# Shaping a minibinder against the phosphatase YihX

The target is alpha-D-glucose-1-phosphate phosphatase YihX from Corynebacterium, possibly a single domain of it. Its site combines a helical surface bearing prolines and tryptophans with a neighboring acidic stretch.

Target sequence: MKYLFDLYGVLLKTQTDQALRNLEEVLGCGPELWPVYWQFRGDFDAGRVSEEEYWELVRAKLDLPTFDVVKAIEVDYAGWLEEDPEMVERVKSIKPKGLLSNIPAGLARRVLEKHTWLQEFDSIAMSCDIGVEKPNSKAYEIALEMLGATPEETLFFDDNEANVNAARELGIQAVLFTGIEDLK

The 68-residue binder meets it through helix 1, helix 3 and the loop preceding helix 3.

Starting binder sequence: SEDYDEYQKELDELFDDTLEAVKEKDIEKLKEVVKRIEELGEKYPGGVNREYRYLYRAAKELLEEFEV

Modelled complex:
């Protein structure tokens, strides 16, 4: 068996409530941010738009005055940097293992600098590098090629139902990740 | 897949509708949007994504702010 791991919600934590509020404060808006944040995030994750383009799309859609884009980038990325230490420890002994992550380039660089345990992965497929994001079938095909794996010999862990279902449609043994107990 | 493409298209429309309801301060439209979000999640029971969860959370929080 070869292993393929999602990053966020599996090895790194997702945004806390405080992280959400911190970003709302920088932009000067409330919960209406989040539909817009995610509406454009796929293009940003896949590298189809730059950081500056992404934040201008958000600003324009919400009809906000200009805000400090440098600060928005910093505060946004800060909410995505914390690891899940039990899971990081658990995957150390797993080989071969690959990563398949939807992640924008600026955040990917920070994650790779901060979390040096990612260097132990046999393959790292980040949407910003491969130009396509999950659940697009091409994302899985590229990740499998980089890992040197067939779908049938691959066990995939992701906390996102759409990503799990897309992997299953390709013949990957995909598990909806709910916690470390799923990794037995 | 074609089912996921339909799901994503409907989700994108709900993003827009949520934002318009908020800009117009139209509580009845926001109630309708919340129902449509819930129906979308039931229609595609094999998969909801992080985007859906953030949308649903935001729409419900906004509705609660208007009703209180």
């Amino acid at each position: 068996m070869k292993y393929l791991f999602d990053l966020y919600g599996v090895l790194l934590k997702t945004q806390t409530d405080q992280a959400l509020r911190n970003l709302e404060e920088v932009l000067g808006c409330g919960p209406e941010l989040w539909p817009v944040y995610w509406q454009f995030r796929g293009d940003f994750d896949a590298g189809r738009v730059s950081e500056e383009e992404y934040w201008e799309l958000v600003r324009a859609k919400l009809d906000l005055p200009t805000f400090d884009v440098v600060k928005a980038i910093e505060v946004d990325y800060a909410g995505w940097l914390e690891e899940d230490p039990e899971m990081v420890e658990r995957v150390k002994s797993i080989k071969p293992k690959g990563l398949l992550s939807n992640i924008p380039a600026g955040l990917a660089r920070r994650v790779l600098e901060k979390h040096t345990w990612l260097q132990e992965f046999d393959s790292i497929a980040m949407s910003c590098d491969i130009g396509v994001e999950k659940p697009n079938s091409k994302a899985y095909e590229i990740a499998l090629e980089m890992l040197g794996a067939t779908p049938e010999e691959t066990l995939f862990f992701d906390d996102n139902e759409a990503n799990v279902n897309a992997a299953r449609e390709l013949g990957i043994q995909a598990v909806l990740f709910t916690g470390i107990e799923d990794l037995k | 897949s074609e089912d996921y493409d339909e799901y994503q298209k409907e989700l994108d429309e709900l993003f827009d509708d949520t934002l318009e309801a908020v800009k117009e301060k139209d509580i009845e439209k926001l109630k309708e949007v919340v129902k449509r979000i819930e129906e979308l999640g039931e229609k595609y029971p094999g998969g909801v994504n992080r985007e859906y969860r953030y949308l649903y959370r935001a729409a419900k929080e906004l509705l609660e702010e208007f009703e209180v």

All structures and binding outcomes here are computed, not measured. Each mutant is made from, and compared with, the best design so far.

## The helices and their polar contacts

Binder Asp16 bonds with target Gln39 and Lys61, while binder Arg53 grazes target Asp159. With glutamate in place of both, is binding more or less avid?

Prediction: Far less avid. Glu16 keeps only the salt bridge to target Lys61, and Glu53 has no steady partner. Reversing a charge beside the acidic stretch may cause repulsion.

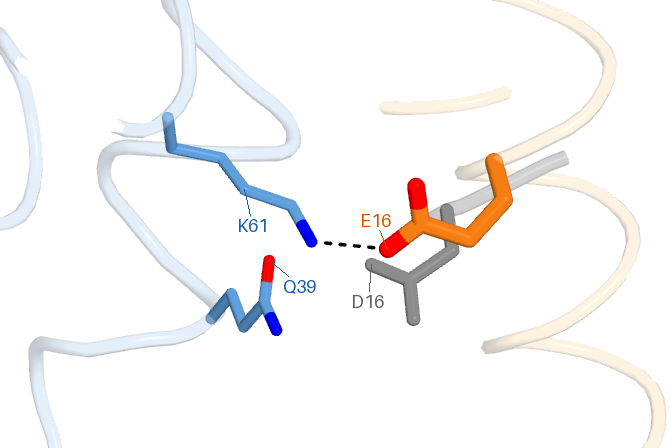
Glutamate in place of Asp16 near target Gln39 and Lys61, with the old side chain gray, the new orange and target residues blue. Throughout, dashed lines are the polar contacts of just the one model drawn; the text follows the consensus of the predictions, so the two can differ.

Binder Tyr4 rests against target Pro135 and Ala162, Glu51 against target Trp38, and Glu65 lightly against target Pro31. How would you classify arginine in place of Tyr4, with tyrosine in place of both glutamates?

Prediction: Strongly affinity-reducing. No reliable binding arrangement emerges, so contacts cannot explain the loss.

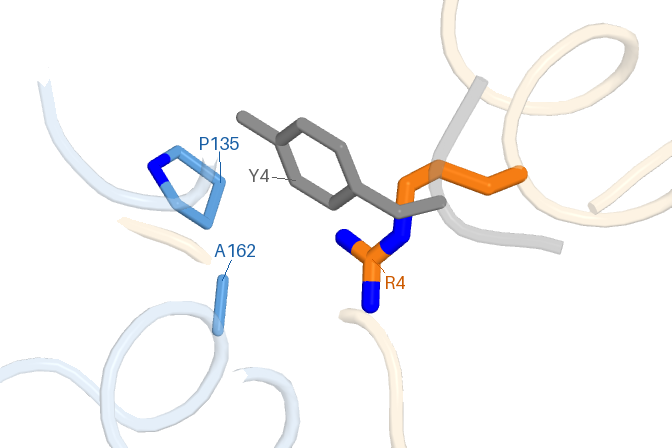
Arginine in place of Tyr4, with target Pro135 and Ala162.

Binder Gly47 and Asn49 skim the target around Ala162. What would you expect from lysine in place of Gly47 and leucine in place of Asn49?

Prediction: Expect much weaker binding. The binder's placement becomes uncertain; perhaps its loop cannot accommodate this pair.

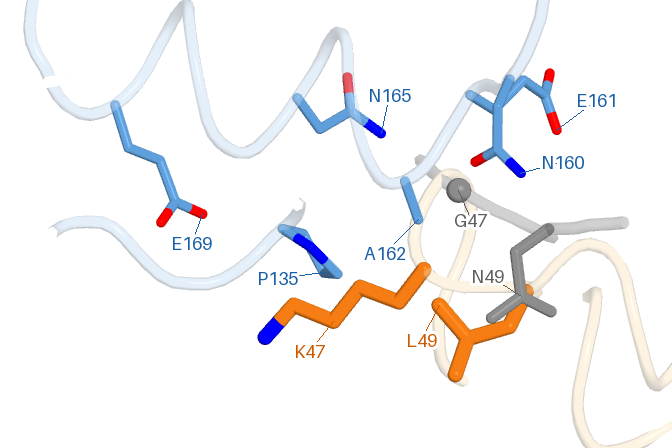
Lysine and leucine in place of Gly47 and Asn49, near target Asn160, Glu161, Ala162 and Asn165.

Binder Lys23 hydrogen-bonds to target Lys61's backbone, and binder Ala58 meets target Pro31 and Pro35. Does binding fall with methionine in place of Lys23 and proline in place of Ala58?

Prediction: Yes, sharply. Pro58 retains both partners and Met23 reaches target Leu62, but the binder shifts, losing bonds to target Lys61 and Asn165. A mid-helix proline may distort helix 3.

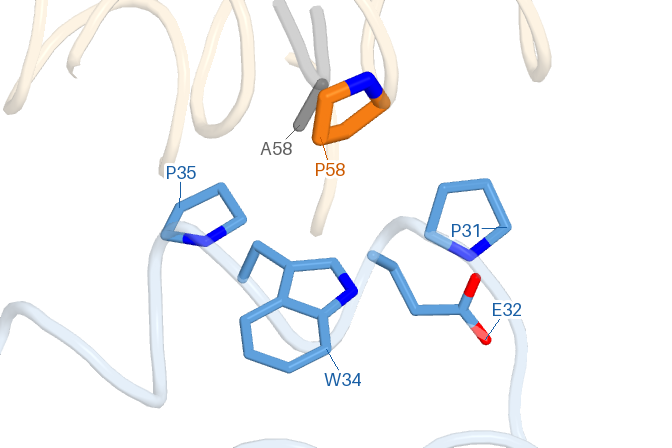
Proline in place of Ala58, with target Pro31, Glu32, Trp34 and Pro35.

Binder Tyr54 hydrogen-bonds to target Gln15 and nestles against Leu20, Trp34 and Trp38; binder Arg57 pairs with target Asp17. What follows from methionine in place of Tyr54 and asparagine in place of Arg57?

Prediction: Binding becomes far weaker. Of those contacts, only the one with target Trp38 survives. Losing the ring, hydroxyl and positive charge together probably explains this.

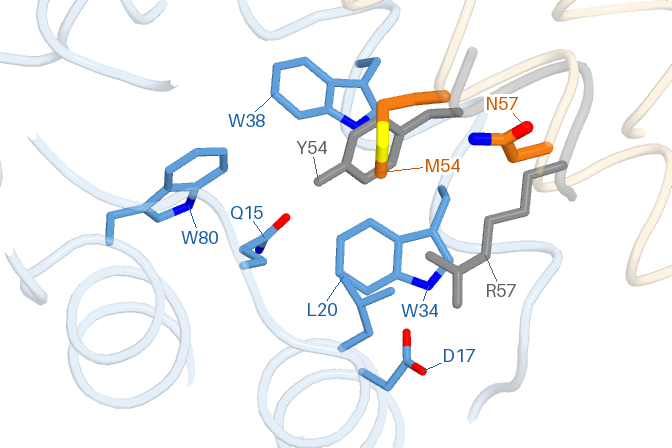
Methionine and asparagine in place of Tyr54 and Arg57, near target Gln15, Asp17, Leu20, Trp34 and Trp38.

## The loop and helix 3

Binder Leu62 lies against target Pro31 and Glu32, while binder Asn49 and Glu65 make only glancing contacts. Is binding more or less avid with aspartate in place of Asn49 and valine in place of both Leu62 and Glu65?

Prediction: Far less avid, with no dependable placement. Valine may destabilize the helix, and aspartate may repel the target's acidic stretch.

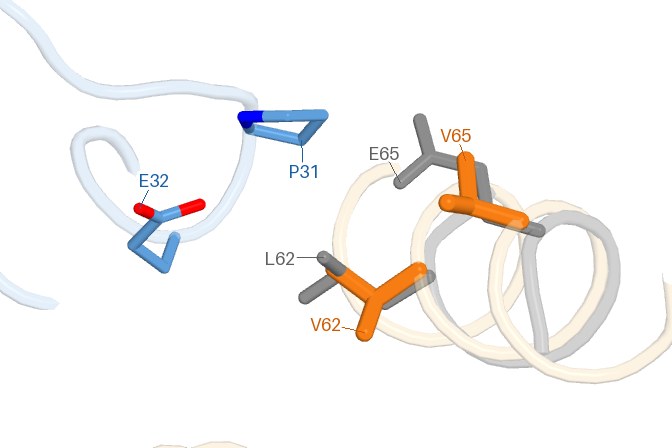
Valine in place of Leu62 and Glu65, overlaid on the earlier design's pose beside target Pro31 and Glu32.

Binder Gly46 bonds through its backbone to target Asn165, and binder Glu61 touches target Pro31. How would you classify asparagine in place of Gly46 with arginine in place of Glu61?

Prediction: Affinity-enhancing, and both mutations carry forward. Both contacts persist, and Arg61 adds a salt bridge to target Glu24, which may outweigh repulsion from nearby target Arg21. Either mutation could contribute.

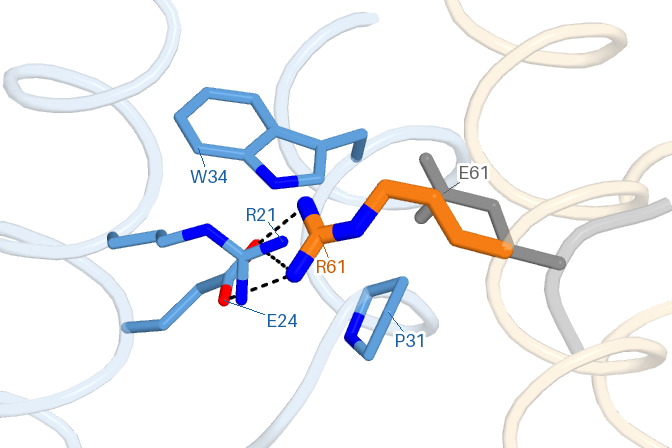
Arginine in place of Glu61, with target Arg21, Glu24, Pro31 and Trp34.

Binder Glu51 leans on target Trp38. What would you expect from proline in its place?

Prediction: Expect stronger binding; the proline is kept. It still meets target Trp38, as does binder Phe15 now, and binder Asn46 gains a backbone hydrogen bond with target Ala162. Proline suits a helix's first turn and may steady the adjoining loop.

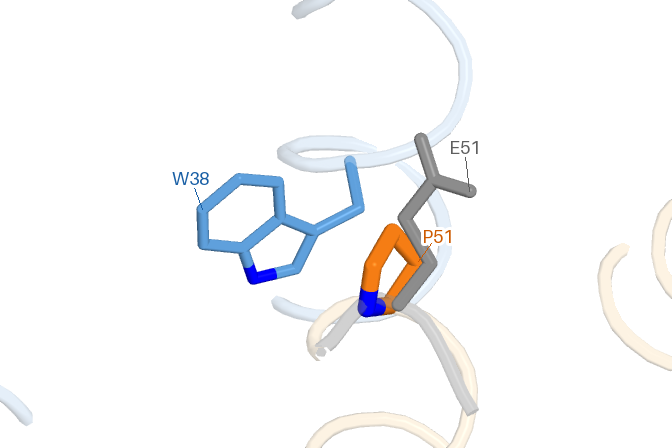
Proline in place of Glu51, with target Trp38.

Binder Val48 touches target Glu161 and bonds to its backbone; binder Ala58 and Glu65 contact target Pro31. Does binding fall with leucine in place of Val48, isoleucine in place of Ala58 and glutamine in place of Glu65?

Prediction: Yes, steeply. No convincing complex emerges. Isoleucine might crowd target Pro31, though its effect is not isolated.

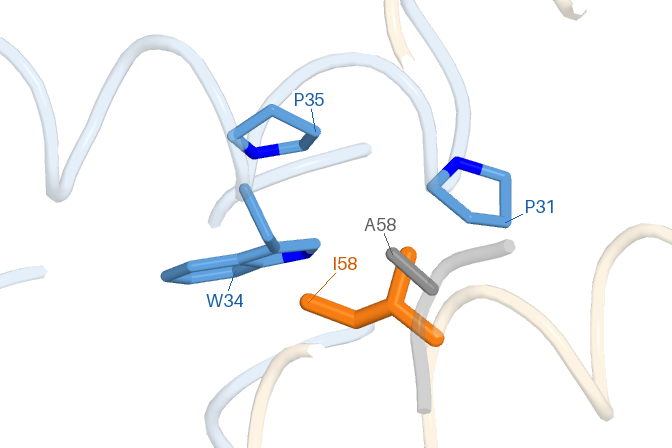
Isoleucine in place of Ala58, with target Pro31, Trp34 and Pro35.

Binder Arg61 pairs with target Glu24 and touches Pro31. What consequence does leucine in its place have?

Prediction: Binding becomes much weaker. Leucine still contacts target Pro31 but cannot form the salt bridge, and binder Val48 and Arg53 lose their hold on target Glu161. The charge pair probably helps position the whole helix.

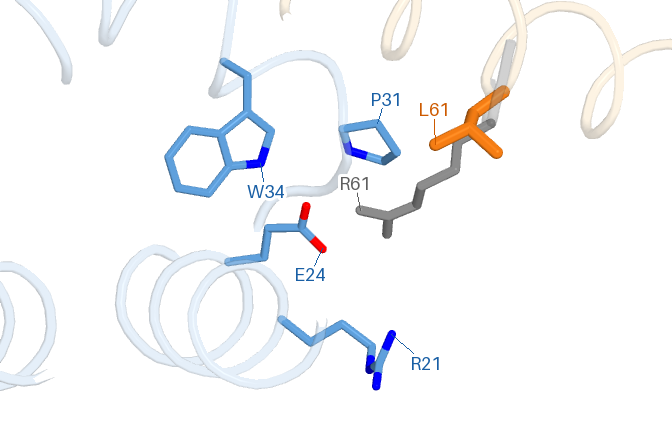
Leucine in place of Arg61, with target Arg21, Glu24, Pro31 and Trp34.

Binder Asn49 brushes target Asn160, and binder Leu55 sits on target Pro35. Is binding more or less avid with glutamate in place of Asn49 and phenylalanine in place of Leu55?

Prediction: Far less avid, without a well-defined binding position. Repulsion from the acidic stretch or crowding at target Pro35 could be responsible.

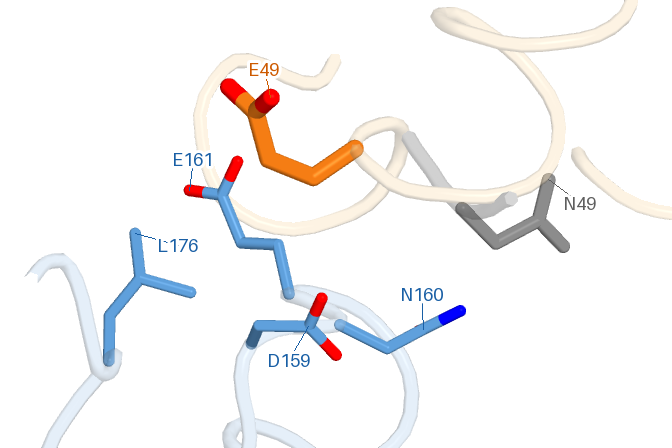
Glutamate in place of Asn49, near target Asp159, Asn160 and Glu161.

Binder Val48, Leu55 and Glu65 meet target Glu161, Pro35 and Pro31, respectively. What would you expect from leucine in place of Val48, glutamine in place of Leu55 and methionine in place of Glu65?

Prediction: Expect much weaker binding. Both proline contacts remain, but Leu48 scarcely reaches target Glu161, and binder Phe15 leaves target Trp38. Polar glutamine may cover target Pro35 less well than leucine.

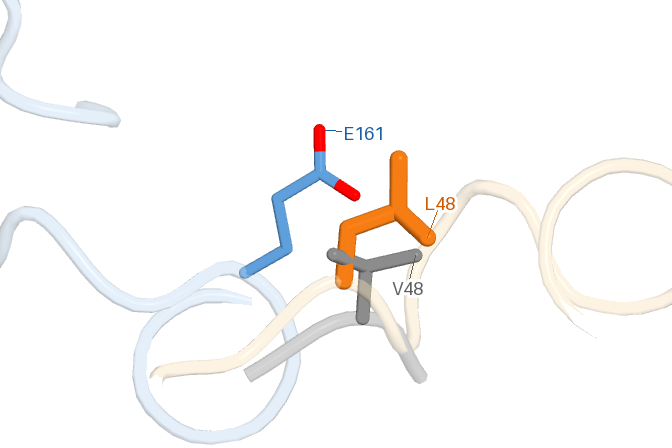
Leucine in place of Val48, with target Glu161.

Binder Arg57 forms a salt bridge with target Asp17, and binder Leu62 covers target Pro31 and Glu32. Does binding fall with histidine in place of Arg57 and serine in place of Leu62?

Prediction: Yes, it falls. Both replacements merely graze the target, probably being too short to preserve the salt bridge and packing.

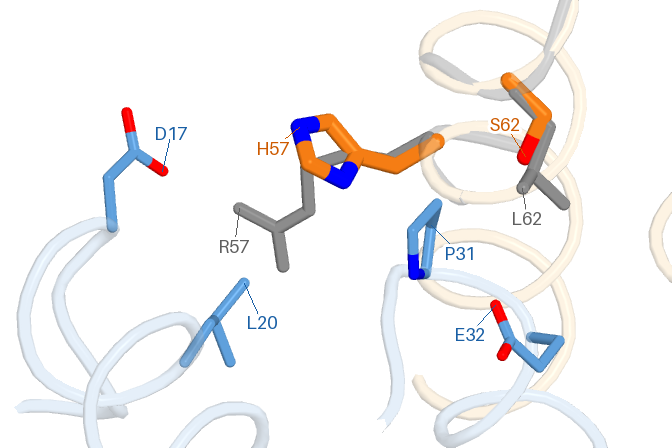
Histidine and serine in place of Arg57 and Leu62, with target Asp17, Leu20, Pro31 and Glu32.

## Helix 1 and the loop

Binder Leu19 contacts target Glu32 and Lys61, while binder Val48 holds target Glu161. What follows from valine in place of Leu19 and leucine in place of Val48?

Prediction: Binding becomes stronger, and both mutations stay. Val19 meets target Leu62, binder Thr18 reaches target Pro35, and Leu48 makes backbone hydrogen bonds with target Glu161 and Ala162. The smaller valine may let helix 1 settle closer. Leu48 also appeared in two losing mutants, so its own contribution is unclear.

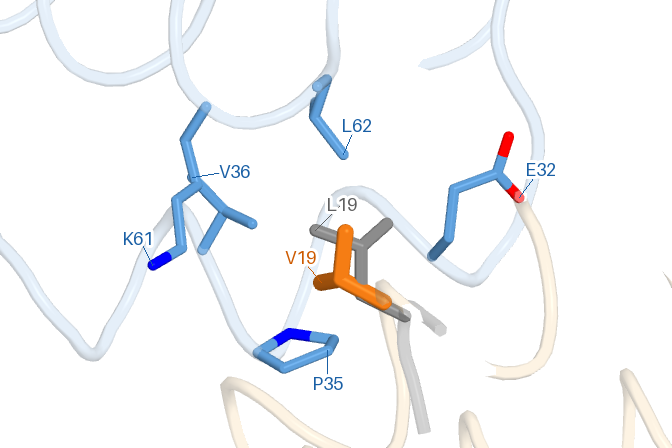
Valine in place of Leu19, near target Glu32, Pro35, Lys61 and Leu62.

Binder Asp12, Pro45 and Gly47 lightly touch target Gln39, Glu161 and Ala162, respectively. How would you classify leucine in place of Asp12, alanine in place of Pro45 and valine in place of Gly47?

Prediction: Affinity-enhancing, and all three are kept. Leu12 and Ala45 remain peripheral, while Val47 fits against target Ala162 and Asn165. Binder Asn49 settles onto target Asn160, and binder Lys23 pairs with target Asp63. A snugger loop may outweigh helix 1's lost contacts with target Gln39 and Leu62, but no single mutation can be credited.

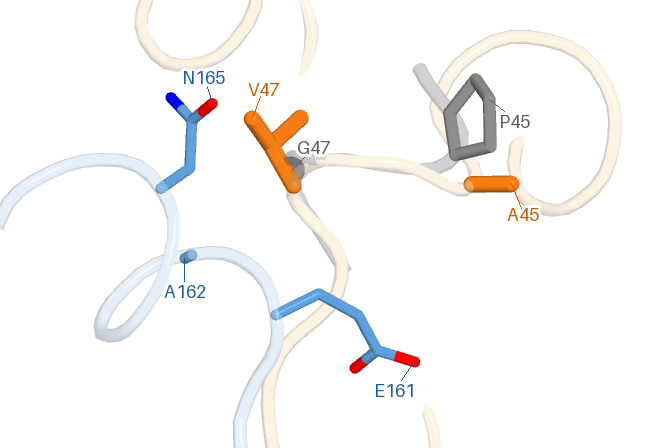
Valine and alanine in place of Gly47 and Pro45, with target Glu161, Ala162 and Asn165.

## The whole interface

This last mutant is the best design overall, predicted to bind far better than the start.

Final binder sequence: SEDYDEYQKELLELFDDTVEAVKEKDIEKLKEVVKRIEELGEKYANVLNRPYRYLYRAAKRLLEEFEV

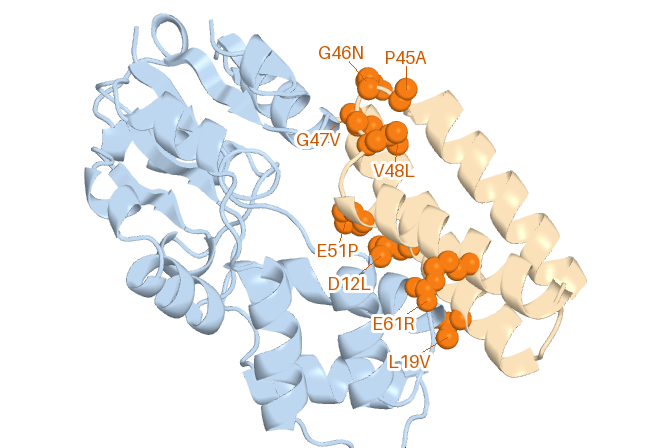
The final complex, target pale blue and binder pale orange, with side chains changed from the start as orange spheres.

The predictions favor a binder with aromatic Phe15 and Tyr54 against target Trp38, and with nonpolar Leu55, Leu62 and small Ala58 over the target's prolines. Around this center, they favor binder arginines at 50, 53 and 61, facing target Asp159, Glu161 and Glu24. Single mutations support Arg61 and the helix-opening Pro51 most directly. The preferred binder loop has nonpolar Val47 and Leu48 beside neutral Asn49, with backbone hydrogen bonds to the target.

Less certainly, since these mutations came in groups, the predictions argue against acidic residues at binder positions 49 and 53, proline or bulk at 58, polar or aromatic replacements at 55, shorter side chains at 57 and 62, and giving up Tyr4 or Tyr54.